Researcher: The target is a cysteine hydrolase from Bacillota, possibly just one domain of it. Its sequence is: MKKALLIIDVQNDYFPNGKCQLYKPEIALNTIKDLLKIFRKQNLPIIYIRHESIHGTFFNPNTNGVQIHNDIKPLDTETVIVKHYPNSFYETNLQNKLVEIEVTKLVVCGMMTHMCIDTTIRAAKDYGYEITLISNGCATKELKWNGVNIPADTVQSIFMASLNQKFANVITSTEFLSNEITR

The starting design is a 68-residue minibinder: SEEERLLEEFLRTYRALRRLAKERGVNDDEIEHAVGRLLVRVRENGGASREDVREMRRLYELFDRRHR

Co-folded model of the target and the binder:
């Protein structure tokens, strides 16, 4: 079973001084740096998704905000796929790339938990991938609905609970690393 | 070998800590903050030292007391 690390939308607008700063995005960033180190050492495939939004309020083309965070900058040999919708498969070459490199298992991290992570995981499951979702490698934000503020930690918990078991194996990075050590 | 036994003891203790945390409702963030660097170090080294095992045991005992 060949696995790839899928890093979704870890871009500067989600960080301090960005146009859509998330709740504690640096925790997810640090987790992703650890995962990158392991995948690179093992020469396992790494795929970055970069979101562009021409008419939106963030991730605009040709801005600093649209760039992948420098601490996890892609190597020249690592794949970067640009998307324009939440689902990373929709109108992209992601499925074609995964088939080309014979990947059947995805290790997923990135942003935002309630949007691009959620939609991409559900699509990946429909394509038949085995999915591990790294919970502390994801970040989200407070949501508001019908006059009610929903704290970011609550948003995170609800979406991780919803995705777990039926769509993905939701575990923390140290749980993932502990399983990889015994291999 | 001693290397194999140390790694097995390290992982057994880590898994015991995870079970303790689940039973007592300890938030994942607290656990990950405490053990994160230790797991990365053991993964990078491809094994656990005696010091790594001692540190994981200390963490288990700390969480056992803290979350009684």
């Amino acid at each position: 079973m060949k696995k790839a690390l899928l890093i979704i939308d870890v871009q500067n607008d989600y960080f301090p001084n960005g146009k859509c700063q998330l709740y504690k995005p640096e925790i997810a960033l640090n987790t992703i740096k650890d995962l990158l180190k392991i995948f690179r050492k093992q020469n396992l495939p790494i795929i970055y998704i970069r979101h562009e939004s021409i008419h939106g309020t963030f991730f605009n083309p040709n801005t600093n905000g649209v760039q992948i965070h420098n601490d996890i900058k892609p190597l020249d040999t690592e794949t970067v796929i640009v998307k324009h919708y939440p689902n990373s498969f929709y109108e992209t070459n992601l499925q074609n790339k995964l088939v080309e490199i014979e990947v059947t298992k995805l290790v997923v991290c990135g942003m935002m938990t309630h949007m691009c992570i959620d939609t991409t995981i559900r699509a990946a499951k429909d394509y038949g991938y085995e999915i591990t979702l790294i919970s502390n490698g994801c970040a989200t934000k407070e949501l508001k609905w019908n006059g009610v503020n929903i704290p970011a930690d609550t948003v995170q918990s609800i979406f991780m609970a919803s995705l777990n078991q039926k769509f993905a194996n939701v575990i923390t990075s140290t749980e993932f690393l502990s399983n990889e050590i015994t291999r | 070998s001693e290397e194999e036994r140390l790694l097995e003891e390290f992982l057994r203790t880590y898994r015991a800590l995870r079970r303790l945390a689940k039973e007592r409702g300890v938030n994942d963030d607290e656990i990950e903050h405490a053990v994160g660097r230790l797991l990365v170090r053991v993964r990078e080294n491809g094994g656990a030292s005696r010091e790594d095992v001692r540190e994981m045991r200390r963490l288990y005992e700390l969480f056992d007391r803290r979350h009684r």

Where does it sit?

Modeller: Its first two helices lie against a mostly helical surface, including the target's D34, I38 and K41 and the stretch from T172 to T182. Every structure and binding effect here is a computed prediction, not a measurement.

Researcher: What does E32Y, in the binder's second helix, do?

Modeller: It is computed to be strongly unfavorable. E32 hydrogen-bonds to the target's N136, T172, S173 and T174, including the T174 backbone, while the mutant has no reliable pose. A bulky ring probably cannot replace a carboxylate among these polar groups.

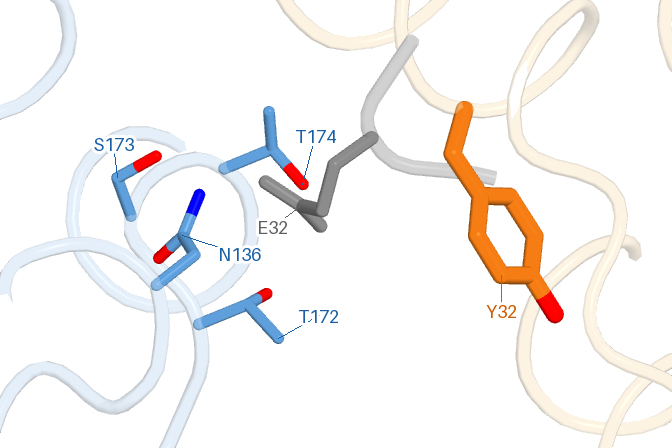
E32Y overlaid on the parent's pose near N136, T172, S173 and T174, with the old side chain gray, the new one orange and target residues blue. Here and below, any dashes link polar atoms that lie close in one sampled model; a bond that most other predictions lack is treated as absent in the text.

Researcher: And Y14V, in the first helix?

Modeller: Predicted affinity decreases. Y14 rests against the target's T174 and S178 and hydrogen-bonds to T174 and the E175 backbone. Valine only grazes S178, and the salt bridge from binder R18 to target E175 disappears too. Despite new contacts elsewhere, tyrosine's reach and hydroxyl seem to be missed.

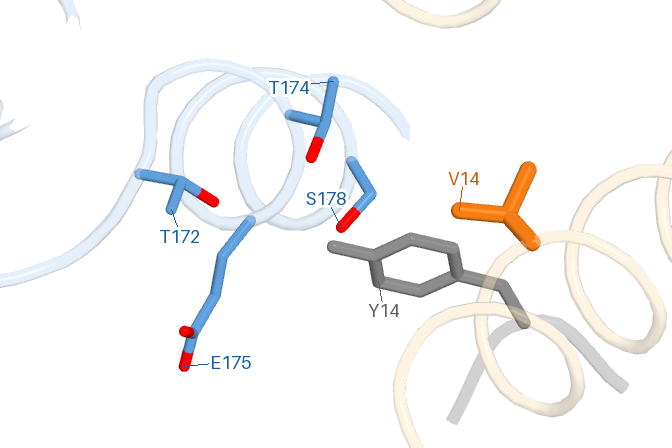
Y14V with the target's T172, T174, E175 and S178.

Researcher: What about V40F, in the second helix?

Modeller: It is predicted to destabilize the complex severely. V40 sits against the target's D34, and with phenylalanine the binder cannot be placed with confidence. There may be too little room for a ring.

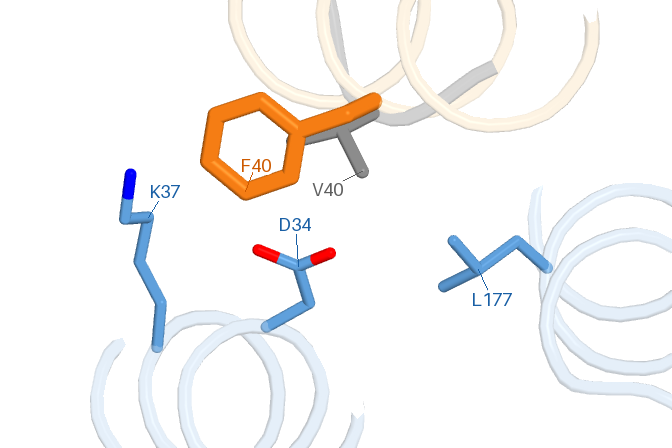
V40F overlaid on the parent's pose near the target's D34, K37 and L177.

Researcher: Suppose R18N and L39N come together, one in each helix.

Modeller: Predicted affinity decreases sharply. In the parent sequence, R18 pairs with the target's E175 and L39 lies against T174 and S178. The mutant has no dependable pose. Asparagine offers neither arginine's charge nor leucine's nonpolar surface, but the two effects cannot be separated.

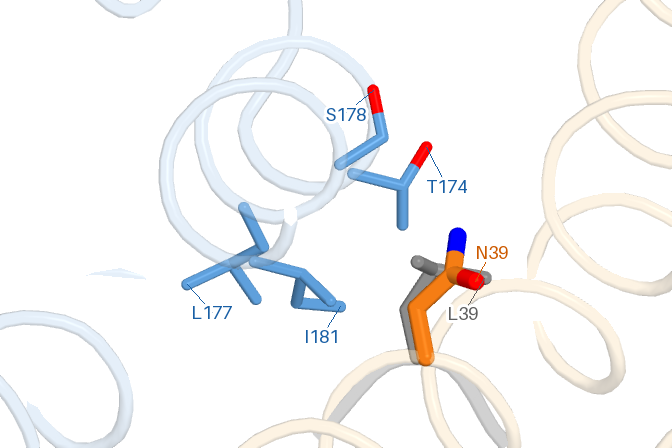
L39N overlaid on the parent's pose near the target's T174, L177, S178 and I181.

Researcher: How does E32H fare?

Modeller: This mutation is computed to be highly unfavorable. As with tyrosine, no trustworthy pose replaces the one with glutamate's hydrogen bonds. Histidine is polar, so polarity alone appears insufficient, and the target around T174 may need glutamate's charge or shape.

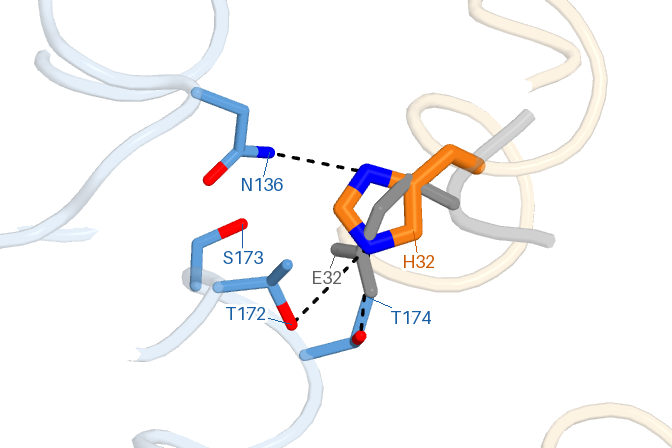
E32H with the target's N136, T172, S173 and T174.

Researcher: What happens with R43H, further along the second helix?

Modeller: Predicted affinity increases, and this becomes the parent sequence. Like arginine, histidine touches the target's I38, E180 and I181 and hydrogen-bonds to its Q42, but it also nestles against Q42. Binder D29, H33 and L39 gain contacts with target I27, N30 and L177, respectively, while D28 and E32 lose some, including E32's bond to N136. A shorter, largely uncharged side chain may settle better beside the two isoleucines.

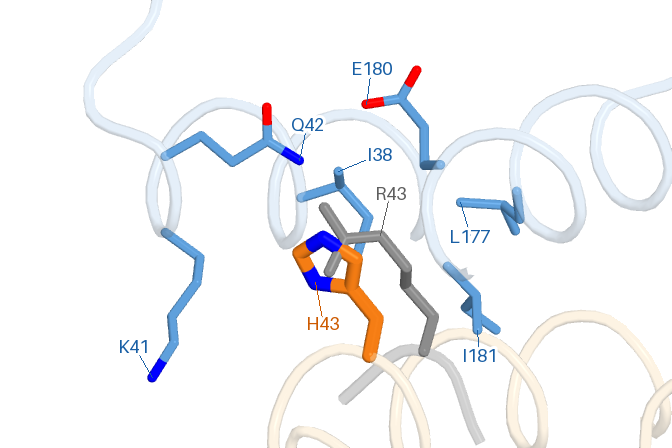
R43H with the target's I38, K41, Q42, L177, E180 and I181.

Researcher: And L11G, in the first helix?

Modeller: The computed effect is very unfavorable. In this parent, L11 only brushes the target's S178, I181 and T182, and glycine keeps no lasting contact. So small a loss hardly explains the result. Glycine may instead weaken the helix or the binder's own packing.

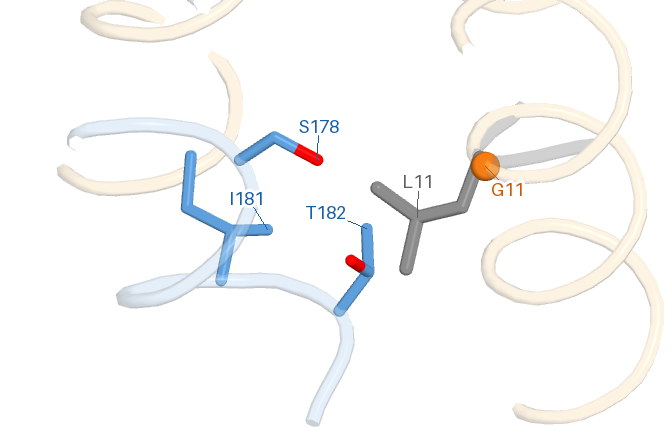
L11G with the target's S178, I181 and T182.

Researcher: What does H33Q do in the second helix?

Modeller: It is predicted to stabilize the complex and is carried forward alongside H43. Histidine lies against the target's N30, whereas glutamine hydrogen-bonds to the backbone of I27. Binder H43 also picks up target K41. A flexible side chain may fit here better than a ring, though the new bond need not be the cause.

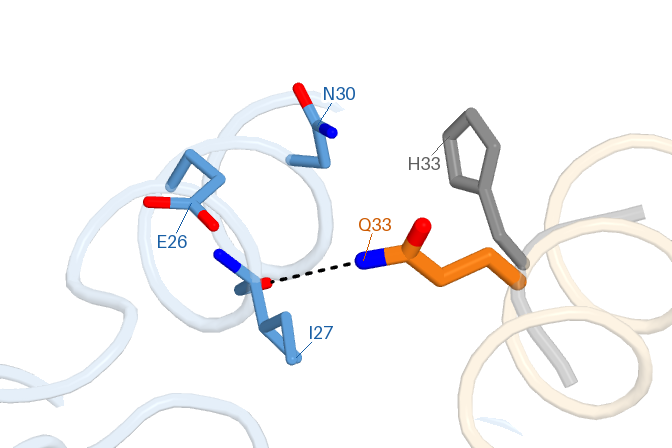
H33Q with the target's E26, I27 and N30.

Researcher: What about H43F?

Modeller: Predicted affinity is about the same, so H43 stays. Phenylalanine keeps the target's I38, K41, Q42 and I181 and adds L177, but gives up E180 and the hydrogen bond to Q42. Elsewhere, binder E32 regains its bond to N136 and Q33 loses its bond to I27. Nonpolar contact plausibly makes up for the polar losses.

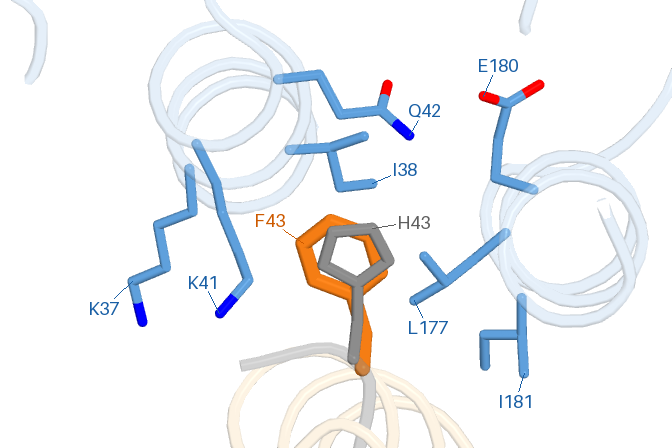
H43F with the target's K37, I38, K41, Q42, L177, E180 and I181.

Researcher: And L39M with H43L, a helical turn apart?

Modeller: The pair is computed to be favorable, and both enter the parent sequence. M39 touches the same target residues as leucine: T174, L177, S178 and I181. L43 retains I38, E180 and I181, drops K41 and Q42, and adds L177. Binder L11 also sits more firmly on S178 and I181. These aliphatic side chains may fit the nonpolar patch more snugly, but neither mutation can take the credit alone.

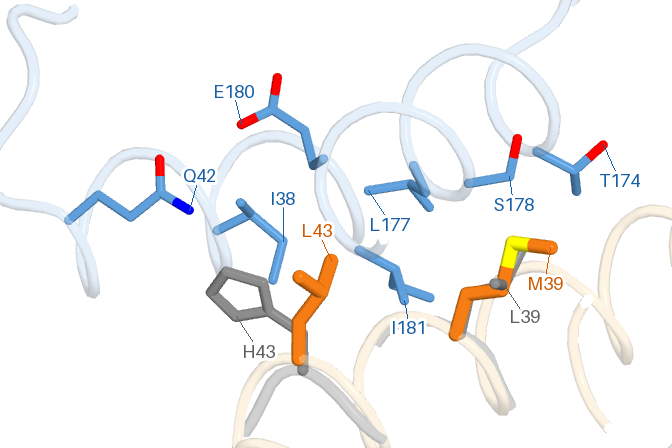
H43L and L39M with the target's I38, Q42, T174, L177, S178, E180 and I181.

Researcher: How about L7Q and E44Q, one in each helix?

Modeller: Together they are computed to be neutral, and neither is kept. Q7 preserves leucine's contact with the target's I181 and adds a hydrogen bond to its backbone. E44 rests on target K41, whereas Q44 only skims K37 and K41. The changes may cancel, or both positions may matter little.

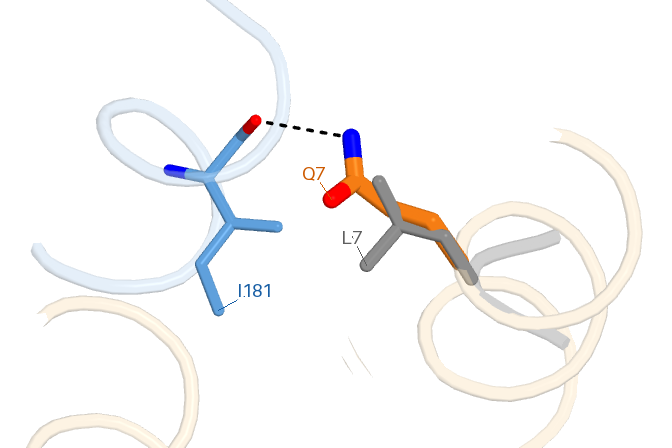
L7Q with the target's I181.

Researcher: What follows from F10I with Y14K, both in the first helix?

Modeller: The mutant is predicted to destabilize the complex. F10 scarcely reaches the target's I181, and isoleucine makes no persistent contact. K14 hydrogen-bonds to T174 and forms a salt bridge with E175, but lacks tyrosine's backbone bonds and S178 contact. As with valine, losing tyrosine is a plausible cause, although F10I may contribute.

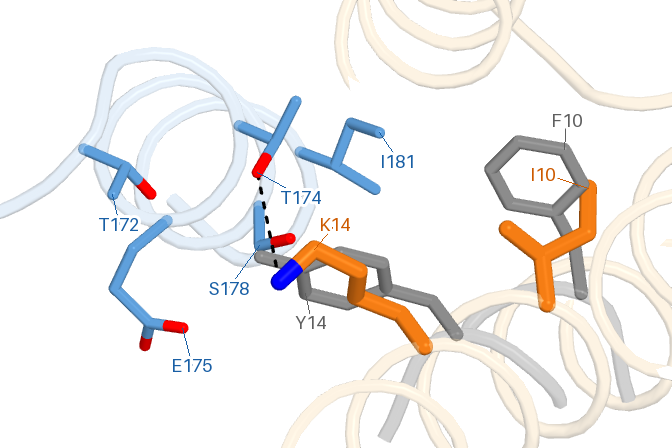
Y14K and F10I with the target's T172, T174, E175, S178 and I181.

Researcher: And L7V with R18M, in that same helix?

Modeller: Predicted affinity hardly moves, so the parent sequence stands. Valine has a fainter contact with the target's I181 than leucine does, and methionine loses arginine's salt bridge with E175. That bridge therefore looks dispensable here. This casts suspicion on L39N in the earlier double mutant, though asparagine at 18 could also disturb the helix.

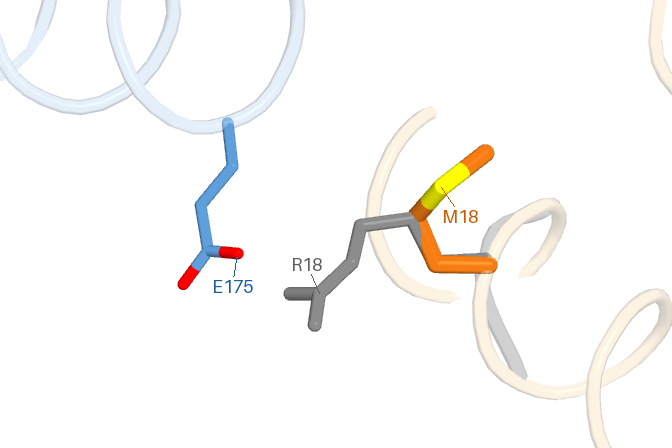
R18M with the target's E175.

Researcher: What does Q33M do?

Modeller: It is computed to make little difference, and Q33 remains. Methionine trades the hydrogen bond to the target's I27 backbone for contact with N30. That suggests glutamine's advantage over histidine owes more to flexibility or helix preference than to that bond.

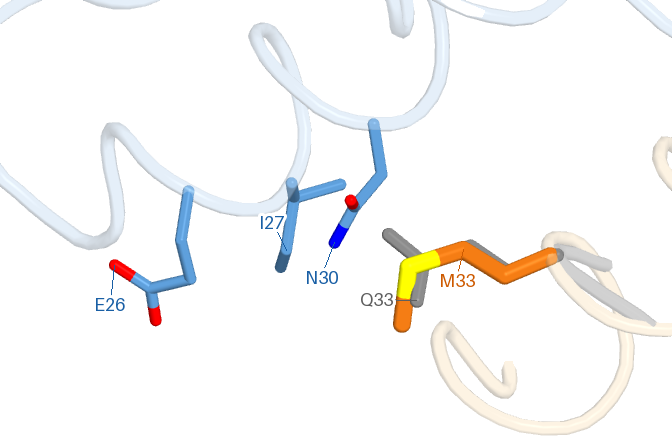
Q33M with the target's E26, I27 and N30.

Researcher: And G36A, in the second helix?

Modeller: Predicted affinity is essentially unchanged, and the mutation is not kept. Glycine lightly touches the target's D34, T174 and L177. Alanine adds a faint contact with S173, and binder L11 reaches T182. A methyl group apparently fits without adding much.

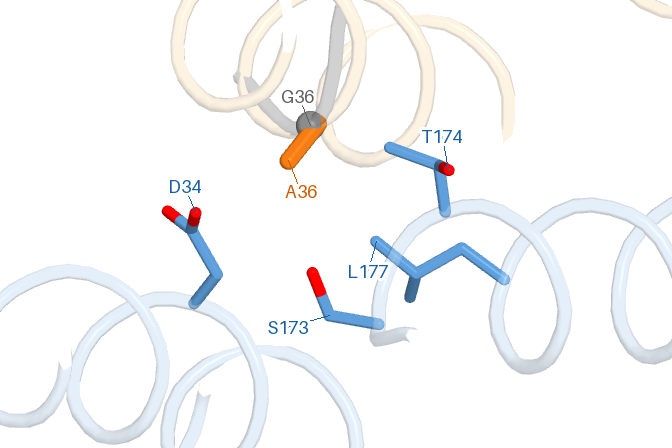
G36A with the target's D34, S173, T174 and L177.

Researcher: Which design is best overall?

Modeller: The one carrying H33Q, L39M and R43L, the last by way of histidine. It is computed to be far more favorable than the start, with a confidently modelled interface. Its sequence is: SEEERLLEEFLRTYRALRRLAKERGVNDDEIEQAVGRLMVRVLENGGASREDVREMRRLYELFDRRHR

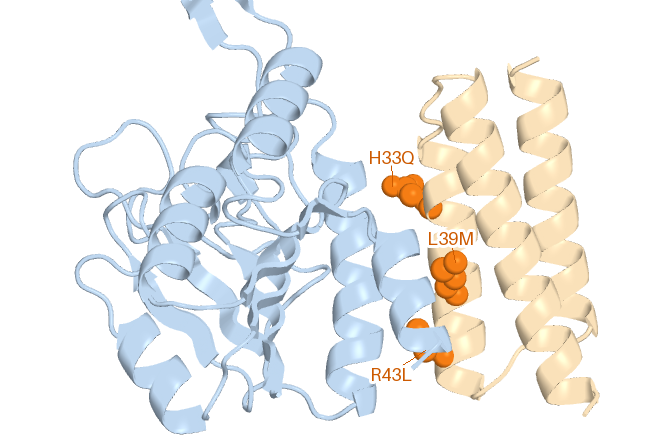
The final complex, with the target pale blue, the binder pale orange and side chains that differ from the start as orange spheres.

Researcher: So what does this target want from a binder?

Modeller: The predictions favor two polar anchors beside a nonpolar patch. On the binder, glutamate at 32 bonds to the target's T172 and T174, and tyrosine at 14 bonds to T174 and the E175 backbone. Methionine at 39 and leucine at 43, favored as a pair, cover the target's I38, L177 and I181, with leucine at 11 and a compact valine at 40 alongside. Position 33 does equally well with glutamine or methionine, 36 accepts glycine or alanine, and 7, 18 and 44 look tolerant, though they are only changed in pairs.

The predictions argue against rings in place of E32 or V40, glycine at 11, replacing Y14, and asparagines at 18 and 39 together. An extra hydrogen bond or salt bridge does not by itself promise higher predicted affinity.